# Designing a nanobody against a halobacterial output domain

The target is a halobacterial output domain-containing protein from Halobiforma, and the sequence used here may be just one domain of it.

Target sequence: MVTNDCDRSPDEPLLRTERRESESILQTLVRAIAAAEGVPAAELEALYESVDAGALAELLEHADRRGTEVRVGFTVGEYDVVASLEETMTVHVYDGQ

The binder is a 124-residue nanobody, a single antibody domain with three binding loops, CDR1 to CDR3.

Starting design: QVQLVESGGGLVQPGGSLRLSCAASGFTDSIRAFAWFRQAPGKEREGVSWLAVDDDITTYVDSVKDRFTISRHNANNTVYLQMNMLKPEDTAIYYCAARTGGGNIRRPENYDYWGQGTQVTVSS

Both chains are numbered sequentially, without an antibody numbering scheme. The target's site includes a helical stretch from Arg31 to Glu37, the following loop through Glu43, and a neighbouring segment from Glu12 to Arg20, with Glu78, Tyr79 and Asp95 nearby.

All structures and binding effects here are computed, and none has been measured. Each variant makes one change to the nanobody and is compared with the template, the best design so far.

## 1. Ile105Met

Computed binding goes down with Ile105Met in CDR3. The isoleucine rests against target Ala36, and the two residues share a backbone hydrogen bond. Methionine is also hydrophobic, but longer and unbranched, so it may fit this spot less snugly. The variant has no reliable pose to confirm that, and Ile105 stays.

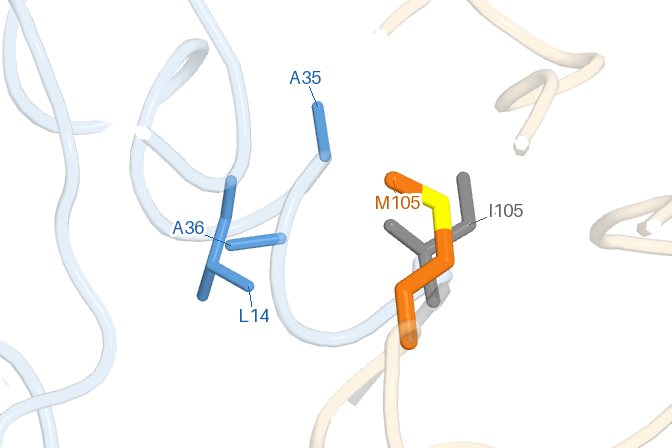
Ile105Met near target Leu14, Ala35 and Ala36, with the old side chain gray, the new one orange and target residues blue. Here and below, any dashes link polar atoms that lie close in one sampled model; the text counts only contacts that most of the models share.

## 2. Thr59Phe

Thr59Phe, in CDR2, brings a predicted loss. Threonine hydrogen-bonds to the backbone of target Leu14 while lying against Leu14 and Leu15. Phenylalanine has no hydroxyl and needs much more room, either of which could explain the result, though its placement is uncertain. The template keeps threonine.

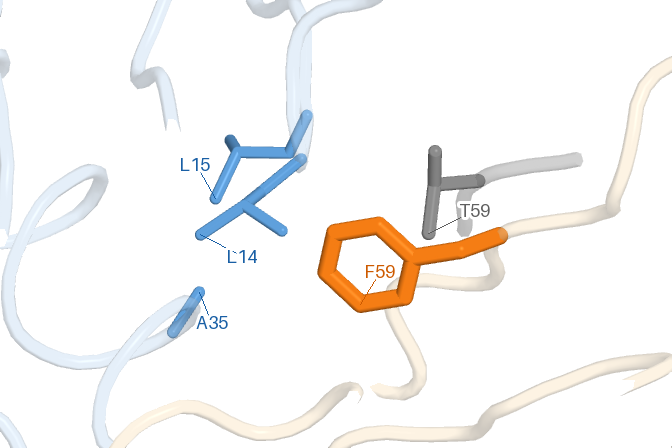
Thr59Phe beside target Leu14, Leu15 and Ala35.

## 3. Arg107Val

With Arg107Val in CDR3, predicted affinity holds about level. Arginine forms a salt bridge with target Asp95, whereas valine makes no lasting contact. The bridge seems to add little, perhaps because pairing charges barely repays the cost of taking them out of water. Without a gain, the change is dropped.

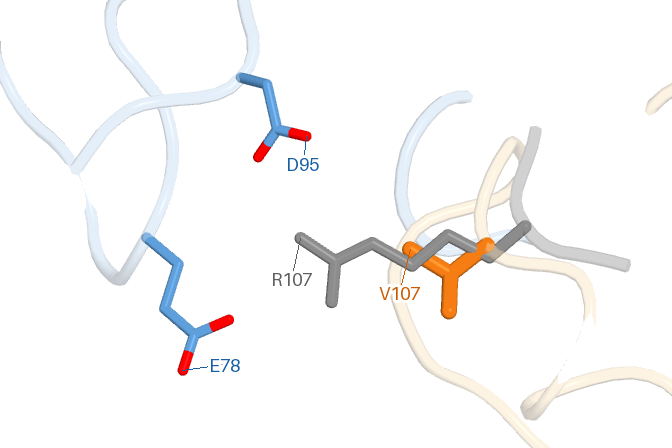
Arg107Val with target Glu78 and Asp95.

## 4. Arg106Met

The modelled interaction gets weaker with Arg106Met. This CDR3 arginine forms a salt bridge with target Glu12, hydrogen-bonds to the backbone of Pro13 and Leu14, and leans on Leu14. Methionine retains much of the length but not the charged, hydrogen-bonding tip, which is probably what is missed. The variant cannot be placed with confidence and is set aside.

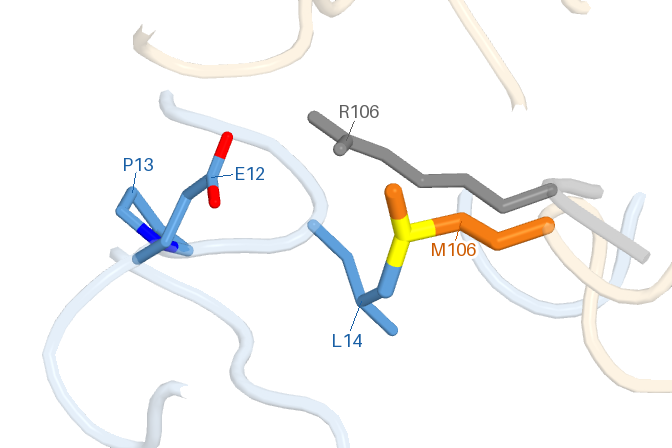
Arg106Met next to target Glu12, Pro13 and Leu14.

## 5. Gly102Arg

Predicted affinity rises with Gly102Arg in CDR3. Glycine, having no side chain, only grazes target Glu37, Gly38 and Val39. Arginine lies along Glu37 and Val39 and forms salt bridges with Glu37 and Glu45. A long, positive side chain seems well suited to this acidic patch, and the variant becomes the template.

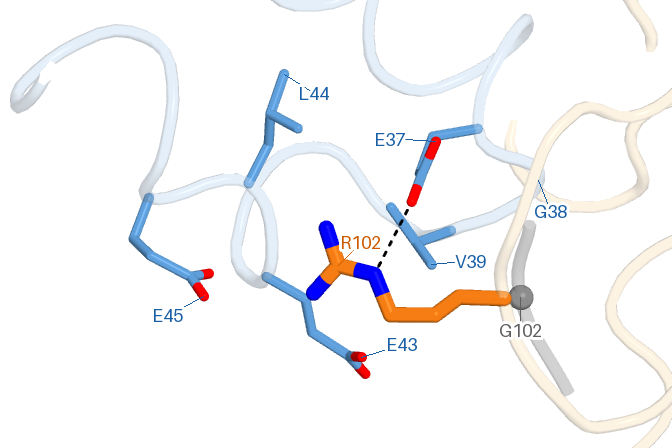
Gly102Arg among target Glu37, Val39, Glu43 and Glu45.

## 6. Ile105Glu

Ile105Glu causes a large predicted loss. It replaces the hydrophobic side chain against target Ala36 with a charged one, and no dependable pose emerges. Alanine cannot compensate a carboxylate for the water it gives up, a likely reason to keep isoleucine here.

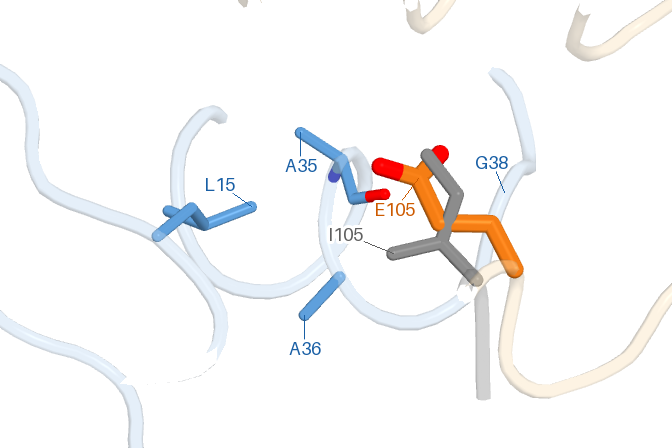
Ile105Glu laid onto the earlier design's pose, near target Leu15, Ala35, Ala36 and Gly38.

## 7. Arg99Thr

Computed binding goes down sharply with Arg99Thr in CDR3. In the template, arginine hydrogen-bonds to the backbone of target Glu37. Threonine is probably too short to do so, and the change might also disturb the loop's shape. With the variant's position unresolved, these possibilities cannot be separated. Arg99 is retained.

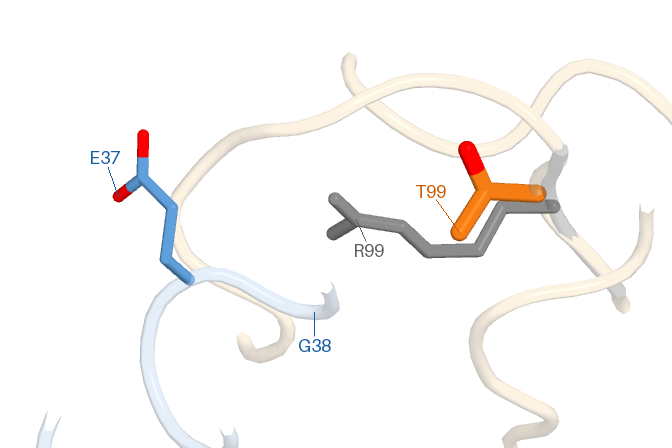
Arg99Thr by target Glu37 and Gly38.

## 8. Ile57Val

Ile57Val, in CDR2, makes the modelled interaction stronger. Isoleucine sits against target Leu15 and Ala35, while valine, one carbon smaller, touches Arg31 and Ala35. Meanwhile, binder Asp55 loses a salt bridge with target Arg20. The contacts do not clearly explain the gain, although a smaller side chain may let the loop settle more comfortably. Val57 joins Arg102 in the template.

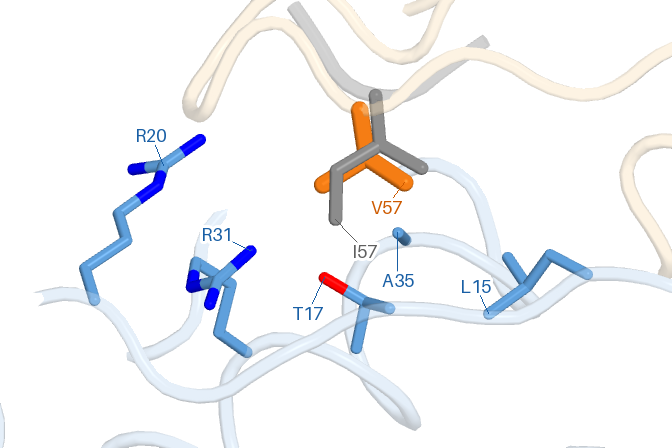
Ile57Val with target Leu15, Arg20, Arg31 and Ala35.

## 9. Asn104Thr

Predicted affinity falls steeply with Asn104Thr in CDR3. Asparagine contacts target Leu14 and hydrogen-bonds to Asp95. Threonine is polar too, but it is shorter and branches near the backbone, so it may miss Asp95 or strain the loop. The modelling gives no trustworthy arrangement for it, and asparagine stays.

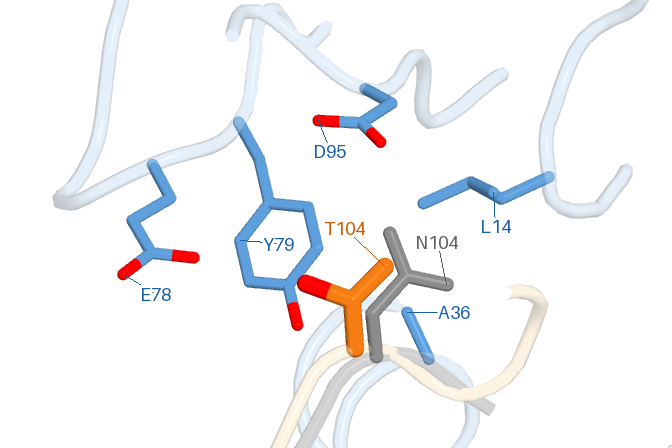
Asn104Thr near target Leu14, Tyr79 and Asp95.

## 10. Asp54Met

For Asp54Met in CDR2, the result is a predicted loss. Both side chains touch target Pro40, but with methionine present, binder Arg32 no longer does. The bulkier residue may displace its neighbour, so a hydrophobic side chain beside proline is no automatic benefit. The template is unchanged.

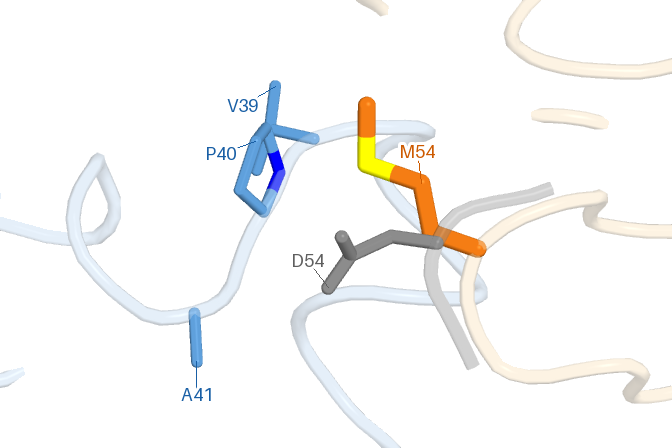
Asp54Met alongside target Val39, Pro40 and Ala41.

## 11. Ile105Pro

With Ile105Pro, the modelled interaction gets much weaker, and the change is rejected. Proline lacks a backbone NH and restricts the chain's shape, so it may break the backbone hydrogen bond to target Ala36, though no credible pose is available to check. Together with the methionine and glutamate variants, this suggests that the position depends on both side-chain fit and backbone geometry.

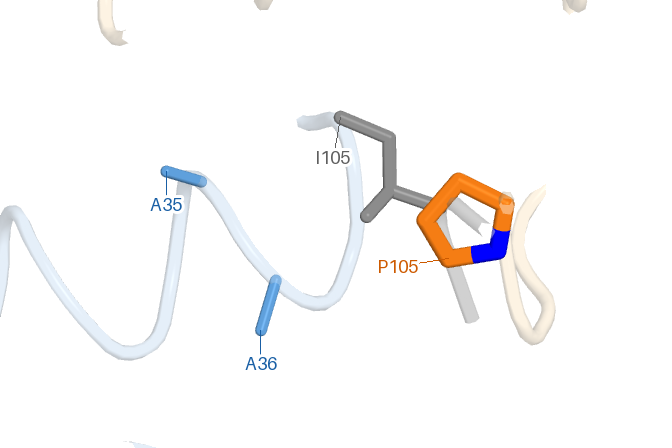
Ile105Pro superimposed on the earlier design's pose, beside target Ala35 and Ala36.

## 12. Asp55Glu

Computed binding goes up with Asp55Glu in CDR2. Aspartate has a backbone hydrogen bond with target Arg20 and rests on Arg31. Glutamate keeps both contacts, adds a backbone hydrogen bond with Arg31, and reaches Ala34 and Ala35. Binder Val57 also trades its contact with target Arg31 for one with Leu15. The extra carbon appears to cover more of the helix while preserving a negative charge near two arginines. Glu55 is carried forward.

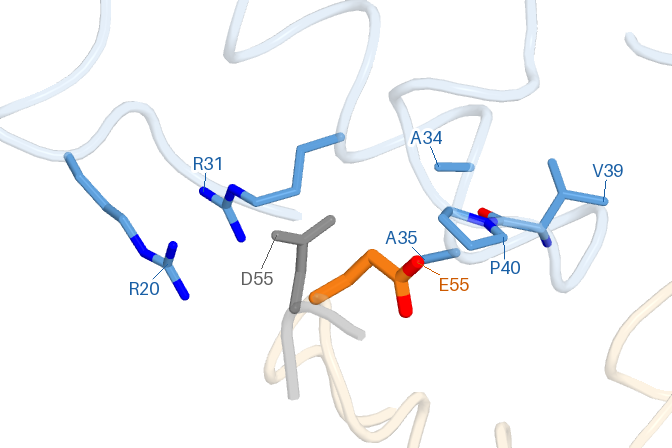
Asp55Glu amid target Arg20, Arg31, Ala34 and Ala35.

## 13. Asp56Asn

Asp56Asn, in CDR2, leaves predicted affinity about where it was. Aspartate's salt bridge with target Arg20 gives way to a glancing contact from neutral asparagine, while binder Glu55 gains a contact with target Ala41. Either the bridge is worth little or the new contact offsets its loss. Asp56 remains.

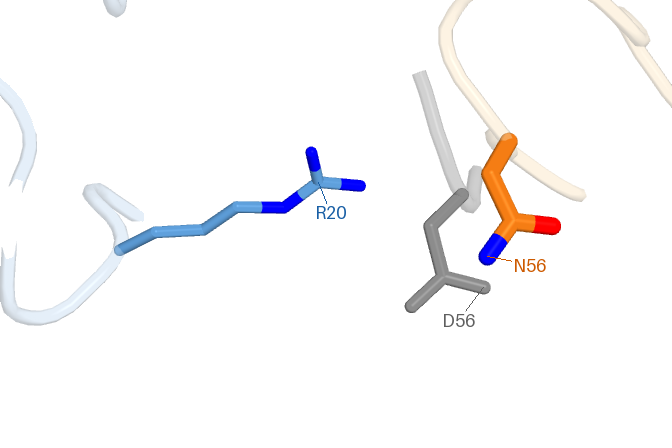
Asp56Asn and target Arg20.

## 14. Arg106Asn

A large predicted loss follows Arg106Asn. Asparagine still touches target Leu14 and finds a hydrogen bond to Arg8, but it gives up the Glu12 salt bridge and the hydrogen bonds to the Pro13 and Leu14 backbone. Since methionine also fared worse, neither length nor polarity alone seems sufficient. Arginine offers both, along with a positive charge, and is kept.

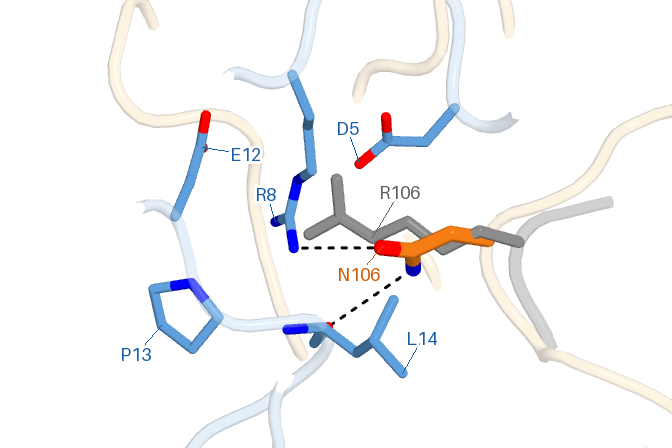
Arg106Asn with target Arg8, Glu12, Pro13 and Leu14.

## 15. Arg32Lys

The modelled interaction is essentially unchanged by Arg32Lys in CDR1. Arginine lies against target Pro40 and forms a salt bridge with Glu43, whereas lysine only brushes Gly38 and Pro40. Those close contacts seem dispensable, at least while the positive charge remains. The template keeps arginine.

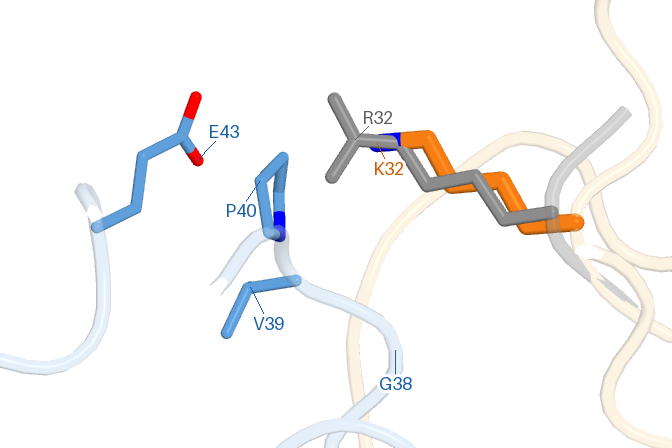
Arg32Lys near target Gly38, Pro40 and Glu43.

## 16. Asp56Glu

Computed binding stays about the same with Asp56Glu, so it is not adopted. Either acid forms the salt bridge with target Arg20, and the extra length brings no new contact. With asparagine also tolerated, this position appears fairly permissive.

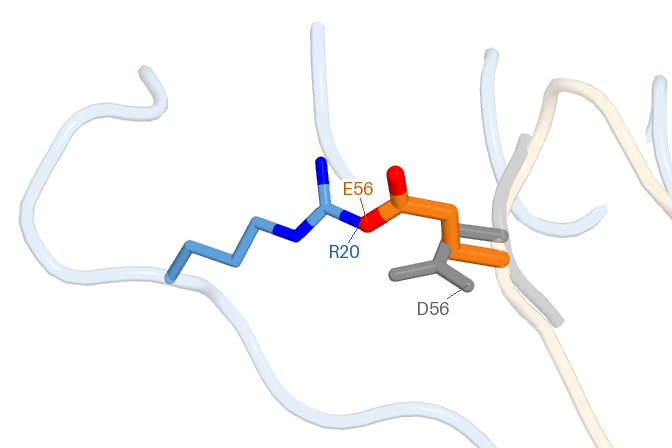
Asp56Glu beside target Arg20.

## What this target wants from a binder

The best design combines Gly102Arg, Ile57Val and Asp55Glu. Its predicted binding is far stronger than the starting design's, with moderate confidence in the modelled interface.

Final design: QVQLVESGGGLVQPGGSLRLSCAASGFTDSIRAFAWFRQAPGKEREGVSWLAVDEDVTTYVDSVKDRFTISRHNANNTVYLQMNMLKPEDTAIYYCAARTGRGNIRRPENYDYWGQGTQVTVSS

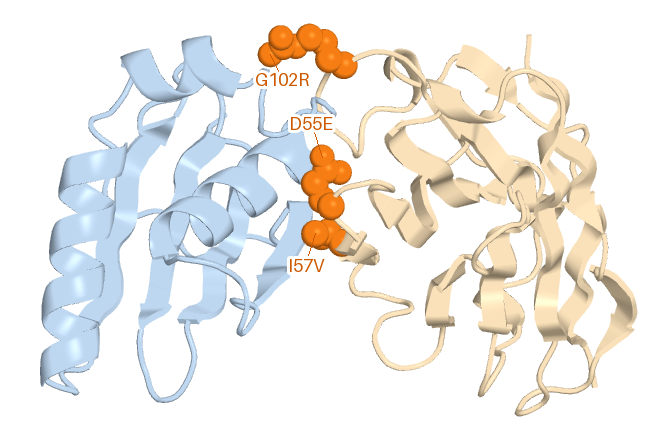
The whole final complex, with the target pale blue, the binder pale orange and side chains that differ from the start as orange spheres.

The predictions favor a CDR3 that combines backbone hydrogen bonds with well-matched side chains. Binder Gly103 and Ile105 pair with the backbone of target Glu37 and Ala36, with isoleucine supplying a branched hydrophobic contact. Long, positive side chains suit binder positions 99, 102 and 106: Arg99 reaches the target's Glu37 backbone, Arg102 its acidic side chain, and Arg106 the segment from Glu12 to Leu14. Binder Asn104 supplies an amide for target Asp95.

In CDR2, the predictions favor glutamate at 55 against the target's helix, a compact hydrophobic valine at 57 against target Leu15 and Ala35, and a small, hydrogen-bonding threonine at 59 beside target Leu14. Binder positions 32, 56 and 107 tolerate the changes tried despite their salt bridges, so a visible contact need not be an important one.

The changes to avoid, on these predictions, are bulky hydrophobic residues at binder positions 54 and 59, threonine at 99 or 104, methionine, glutamate or proline at 105, and neutral replacements for Arg106.